# Mutating a minibinder against a DUF4939 domain-containing protein

The target is a DUF4939 domain-containing protein from Pleosporales, and the sequence used here may be a single domain of it.

Target sequence: MSDTPMNTPNETSSSRTKVARPDLFHGDRHKLEDWILQFDLFFRFEDEKVDPTNRGLLMASYMRGTAATWIKPYLNKYMDDNDDDDDVKRMFEDHPTFKDKLRQQL

The binder is an 87-residue minibinder that starts as: DELDILILIFKKLFKRLSVRVDPREREDIRERFMELMKEGDVDESDERAQDFLEEITQFISDSNREERRRERRERRRRRERERERED

The target's site is largely helical. It offers nonpolar side chains, including Leu57, Leu58, Ala68, Leu75 and Met79, alongside charged ones such as Arg21, Asp51, Arg64 and Lys72. The starting binder meets it with its first helix and part of its second.

All structures and outcomes here are computed, and none rests on a binding measurement. Each candidate is compared with the template, the best design so far. Mutations are always in the binder, and target residues are marked as such.

## Glu2Asp, Leu13Phe and Gly40Gln

Are these mutations predicted to make the binder stick better to the target? No, predicted binding is worse, and the starting design remains the template.

In the template, Glu2 forms a salt bridge with target Arg64, which loop residue Gly40 only grazes, and Leu13 rests against target Asn54 and Leu57. Aspartate shortens the acid's reach and phenylalanine needs more room. The candidate cannot be placed reliably on the target, however, so the cause is uncertain.

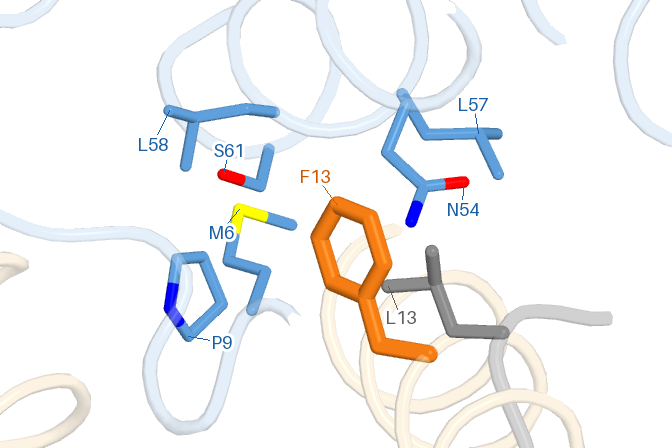
Leu13Phe near target Asn54, Leu57 and Leu58, with the old side chain gray, the new one orange and target residues blue. Throughout, dashed lines are the polar contacts of just the one model drawn; the text counts only contacts that most of the models share.

## Glu2Asp, Leu8Glu and Leu13Asn

Is this combination bad news for binding? Yes, predicted binding is far worse, and the candidate is dropped.

Leu8 normally lies against target Leu75 and Met79, and Leu13 against target Leu57. No dependable pose emerges, but putting a charge and a polar amide beside those greasy side chains plausibly costs hydrophobic contact. The share due to Glu2Asp cannot be separated.

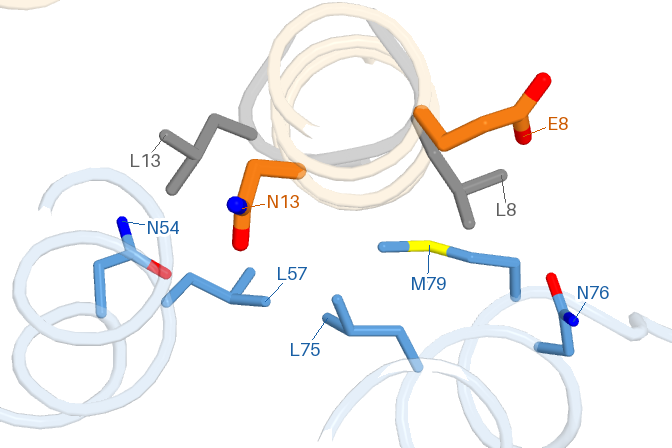
Leu13Asn and Leu8Glu laid onto the template's pose, beside target Asn54, Leu57, Leu75 and Met79.

## Phe10Gln, Arg16His, Asp28Tyr and Leu36Trp

Is this candidate expected to bind less well than the template? Yes, weaker binding is predicted, so the template stays.

Arg16 hydrogen-bonds to target Thr53, Asn54 and Tyr78 and pairs with target Glu93, a network that the shorter, mostly neutral histidine may not span. Phe10 and Leu36 both touch target Ser61, while Asp28 skims target Lys49. With the new arrangement unresolved, any of the four mutations could contribute.

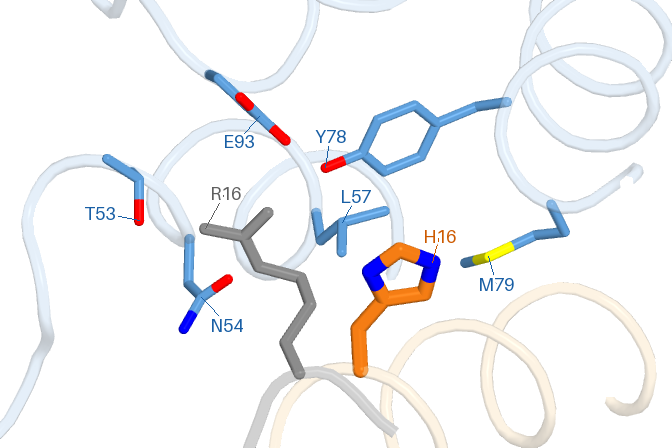
Arg16His among target Thr53, Asn54, Tyr78 and Glu93.

## Leu8Phe, Arg32Lys and Gly40Ser

Would these mutations be expected to raise or lower binding? Lower it, most likely, and none is kept.

The template sets Leu8 against target Leu75 and Met79, and Arg32 against target Leu58. A rigid ring might fit less well than leucine, and serine might restrict the loop at Gly40. These remain guesses, since the candidate has no trustworthy pose.

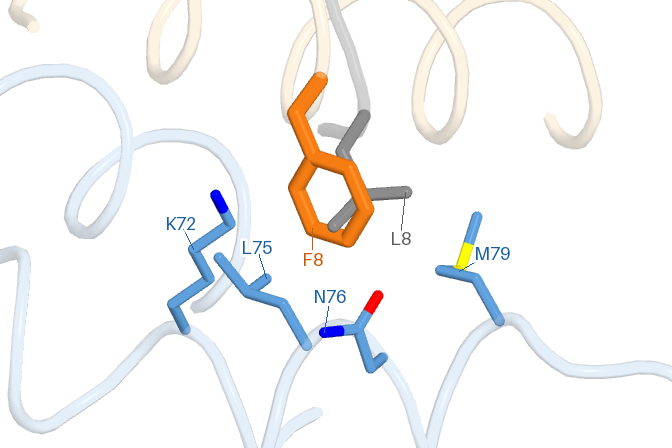
Leu8Phe beside target Lys72, Leu75, Asn76 and Met79.

## Leu6Tyr, Asp28Gln and Arg32Tyr

Good idea or bad idea for binding? Bad idea: predicted binding drops, and the template is unchanged.

Before mutation, Leu6 contacts target Ser61, Arg32 contacts target Leu58, and Asp28 hardly reaches the target. Two broad tyrosine rings could crowd this stretch of target helix, though the modelled placement is too uncertain to confirm that.

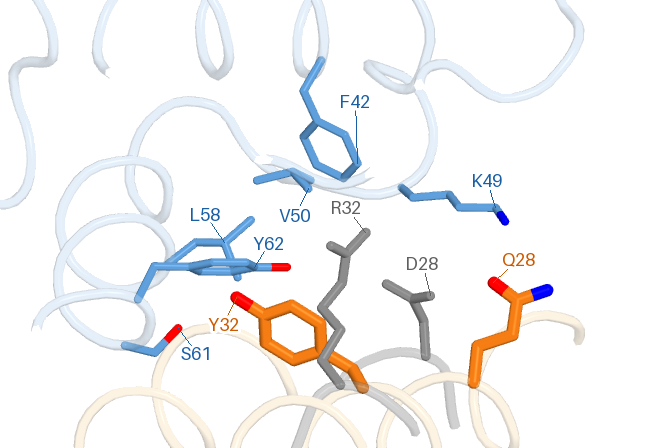
Arg32Tyr and Asp28Gln laid onto the template's pose, near target Lys49, Leu58 and Tyr62.

## Lys12Trp, Lys15Asn and Arg20Tyr

Is this set expected to make the binder stick better? No, predicted binding stays roughly where it was, and so does the template.

Trp12 keeps the lysine's contacts with target Leu57, Tyr78 and Met79 but loses its hydrogen bond to the target Tyr78 backbone. Positions 15 and 20 give up salt bridges to target Asp81 and Asp51. The binder shifts and its Asp46 pairs with target Arg64, which may offset those losses.

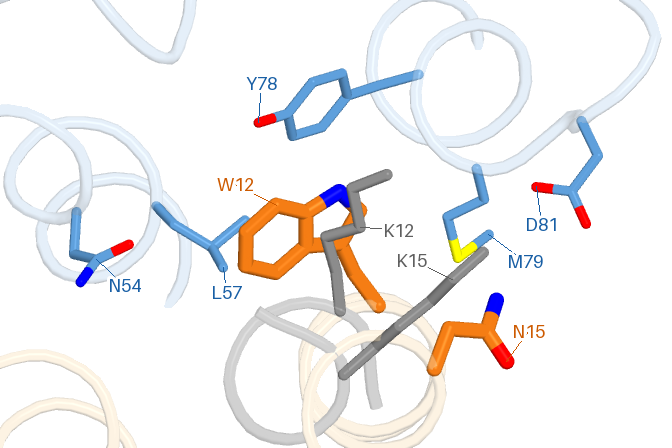
Lys12Trp and Lys15Asn beside target Leu57, Tyr78, Met79 and Asp81.

## Ile5Leu, Lys12Arg, Arg32His and Glu39Gln

Are these mutations bad news for binding? No, the prediction is neither good nor bad, and they are not carried forward.

Leu5 adds target Leu75 to its neighbours, whereas Arg12 loses hold of target Tyr78. His32 trades target Leu58 for packing and a hydrogen bond with target Tyr62, and Gln39 settles against target Leu24. The gains and losses appear to cancel.

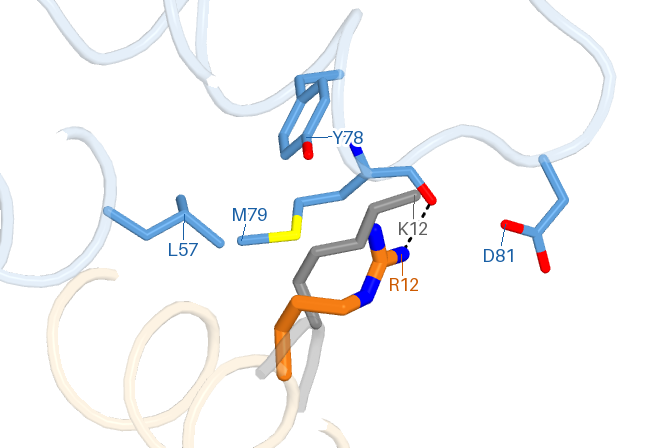
Lys12Arg near target Leu57, Tyr78 and Met79.

## Ile5Val, Lys12Ile and Arg16Lys

Is weaker binding expected from this candidate? No, better binding is predicted, and it becomes the template.

Val5 still touches target Ala68 and Lys72. Ile12 gives up the backbone hydrogen bond but reaches target Leu75 as well as target Leu57, Tyr78 and Met79. Lys16 retains hydrogen bonds to target Asn54 and Tyr78 while losing target Thr53 and Glu93. A compact nonpolar residue at 12 may suit this greasy patch better than lysine, arginine or tryptophan, although no candidate isolates it.

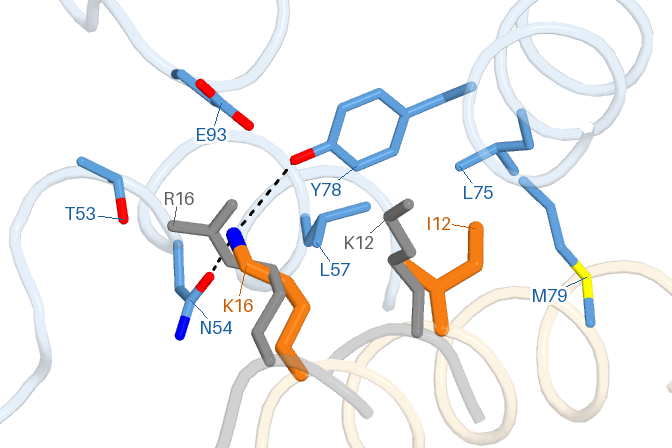
Arg16Lys and Lys12Ile among target Asn54, Leu57, Leu75, Tyr78 and Glu93.

## Gln50Thr, Thr57Ile and Gln58His

Relative to the new template, are these mutations expected to raise or lower binding? Raise it, and by a large predicted margin. All three are kept.

These third-helix positions previously have no stable contact with the target. Now Thr50 nestles against target Ser61 and Tyr62, hydrogen-bonding to the former's backbone and to target Arg64. Ile57 meets the nonpolar target Val50, Leu57 and Leu58, and His58 leans on target Lys49.

The pose shifts too: Asp1 gains target Thr69, while Ile9 and Leu13 leave target Leu57. Recruiting the third helix probably explains the gain, with the credit belonging to the set.

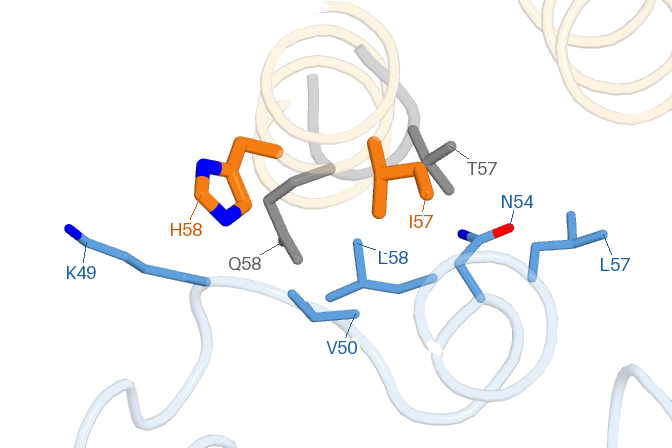
Thr57Ile and Gln58His near target Lys49, Val50, Leu57 and Leu58, with the old binder laid onto the new pose.

## Asp1Trp, Val5Phe, Lys16Val and Asp51Glu

Is this a good or a bad idea for binding? A bad one: predicted affinity falls steeply, and the template stands.

Trp1 forfeits the aspartate's hydrogen bond to target Thr69 and salt bridge to target Lys72, and Asp4 also loses that lysine. Val16 drops the bond to target Asn54, while Glu51 preserves a salt bridge to target Arg21. Phe5 newly reaches target Ala60 and Met63 but leaves target Lys72. The extra packing seemingly cannot repay the lost polar contacts.

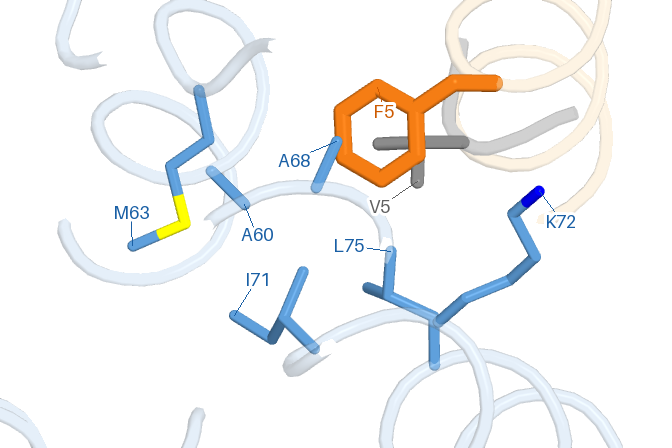
Val5Phe among target Ala60, Met63, Ala68, Ile71 and Leu75.

## Lys11Arg

Is Lys11Arg predicted to make the binder stick better? No, modelled binding is about the same, so Lys11 stays.

Both side chains lie against target Met79, and both offer a long stem with a positive tip, which may make them interchangeable here. Elsewhere, Arg65 loses its packing against target Glu48 at no evident cost.

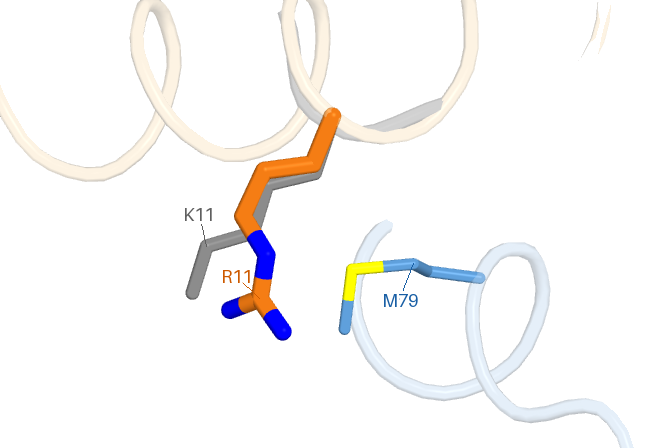
Lys11Arg beside target Met79.

## Asp46Ile

Is Asp46Ile bad news for binding? No, it is predicted to be good news, and it joins the template.

In the third helix, Asp46 only brushes target Arg64, whereas Ile46 packs against it. Arginine has a hydrocarbon stem as well as a charge, so a nonpolar neighbour may serve better than an acid that forms no steady salt bridge. This lone mutation earns the credit, even though Thr50 loses its contacts with target Ser61.

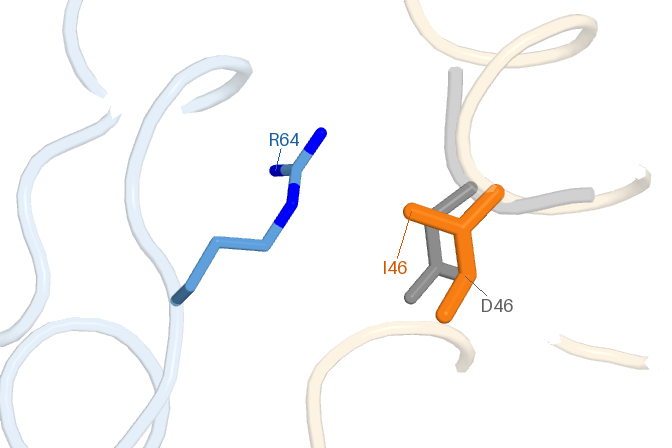
Asp46Ile beside target Arg64.

## Glu2Thr, Phe52Thr and Leu53Glu

Would this candidate be expected to bind less well? Yes, much weaker binding is predicted, and it is discarded.

Thr2 still touches target Arg64 but lacks the glutamate's bond to the target Gly65 backbone. Ile46 loses target Arg64, and Glu54 its hydrogen bond to target Tyr62. Positions 52 and 53 have little or no target contact before or after. Making them polar may instead unsettle the binder's own core, which interface contacts cannot establish.

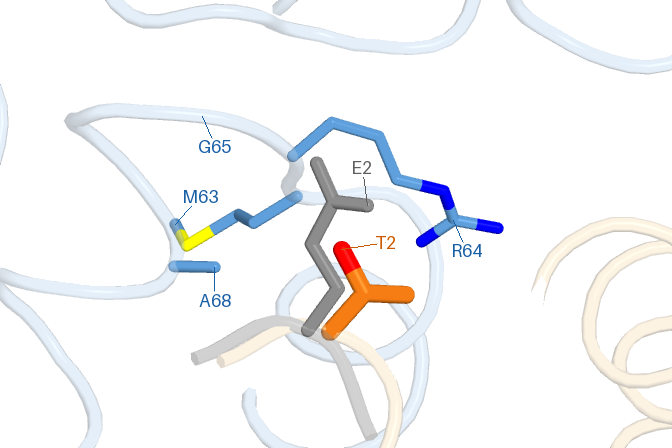
Glu2Thr near target Arg64 and Gly65.

## Glu2Asp, Glu25Lys and His58Glu

Would these mutations be expected to raise or lower binding? Neither: predicted binding is essentially unchanged, and the template is retained.

Asp2 keeps both the packing with target Arg64 and the bond to target Gly65, hinting that the earlier Glu2Asp candidates suffer from their other mutations, although the template differs. Position 25 stays off the interface. Glu58 rests on target Lys49, which histidine only grazes here, and pairs with target Arg16, without a net benefit.

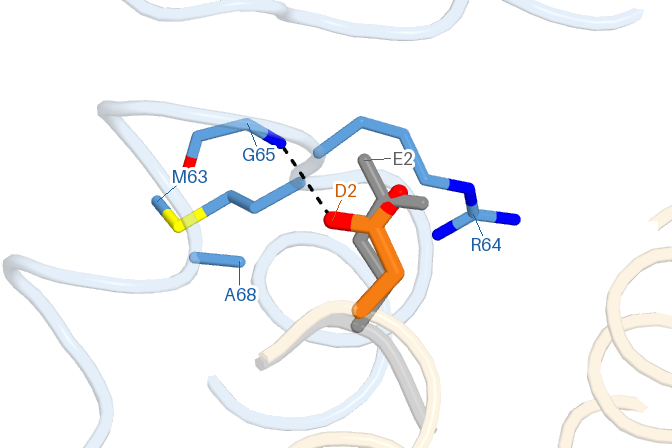
Glu2Asp near target Arg64 and Gly65.

## Leu8Ile, Lys11Met and Ile57Phe

Good idea or bad idea? Neither, really. Computed binding holds steady, and the mutations are left behind.

Ile8 keeps target Leu75 and exchanges target Asn76 for target Met79, which position 11 continues to touch. Phe57 retains the isoleucine's three nonpolar partners and adds target Asn54, while Lys16 loses its bond to that residue. These positions seem to tolerate some reshaping while nonpolar contact survives.

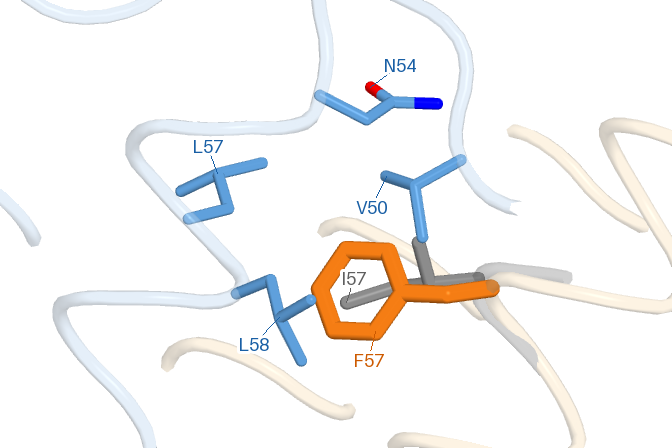
Ile57Phe among target Val50, Asn54, Leu57 and Leu58.

## Arg20Tyr, Ser45Lys, Glu54Leu and Ser61Ala

Is this combination expected to make the binder stick better? Yes, predicted binding improves, and the candidate becomes the template.

Leu54 stays against target Leu58 but gives up the glutamate's links to target Arg21 and Tyr62. Ala61 sheds the serine's hydrogen bonds to target Lys49 and Asp51 and sits against target Lys49 and Val50. Target Leu57 gains contact with binder Ile9 and loses binder Ile57. Positions 20 and 45 make no lasting target contact either way. Nonpolar residues at 54 and 61 may be cheaper to remove from water, but their effects are not isolated.

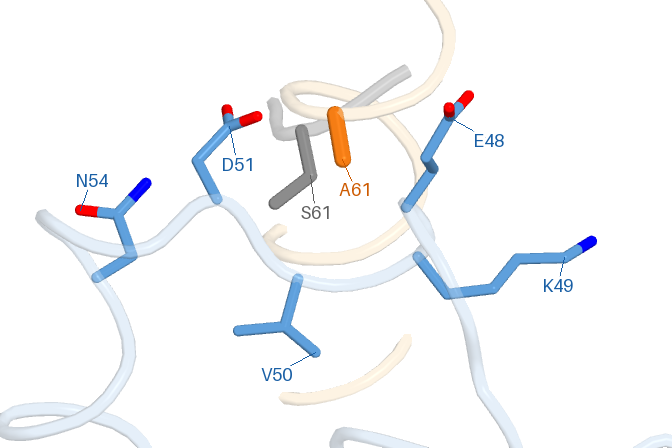
Ser61Ala near target Lys49, Val50 and Asp51.

## The resulting design

This last template is the best overall, with far better predicted binding than the start: DELDVLILIFKILFKKLSVYVDPREREDIRERFMELMKEGDVDEKIERATDFLLEIIHFIADSNREERRRERRERRRRRERERERED

It carries Ile5Val, Lys12Ile, Arg16Lys, Arg20Tyr, Ser45Lys, Asp46Ile, Gln50Thr, Glu54Leu, Thr57Ile, Gln58His and Ser61Ala. Its confidently modelled interface rests on the first and third helices.

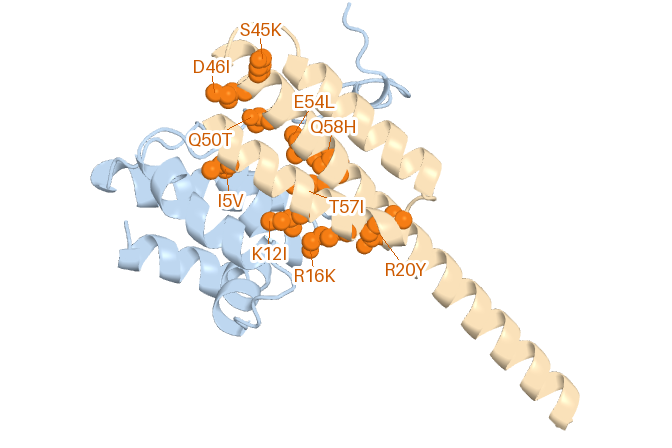
The whole final complex, with the target pale blue, the binder pale orange and side chains that differ from the start as orange spheres.

## What this target wants from a binder

The predictions favor two helices with largely aliphatic faces. On the first, Val5, Leu6, Leu8, Ile9 and Ile12 cover the surface around target Leu57, Ser61, Leu75 and Met79. On the third, Ile46 meets target Arg64, while Leu54, Ile57 and a small Ala61 cover target Val50 and Leu58. Among the retained mutations, only Asp46Ile is tested alone.

Around these faces, the favored design has polar partners: Asp1 and Asp4 for target Lys72, an acid at 2 for the target Gly65 backbone, Lys16 for target Asn54, Thr50 for target Arg64 and Asp51 for target Arg21. An extra salt bridge does not guarantee a predicted gain.

On the evidence of combined mutations, the predictions disfavor making the first helix's leucines polar or aromatic, stripping the polar contacts at positions 1, 2 and 16, and replacing Phe52 and Leu53 with polar residues.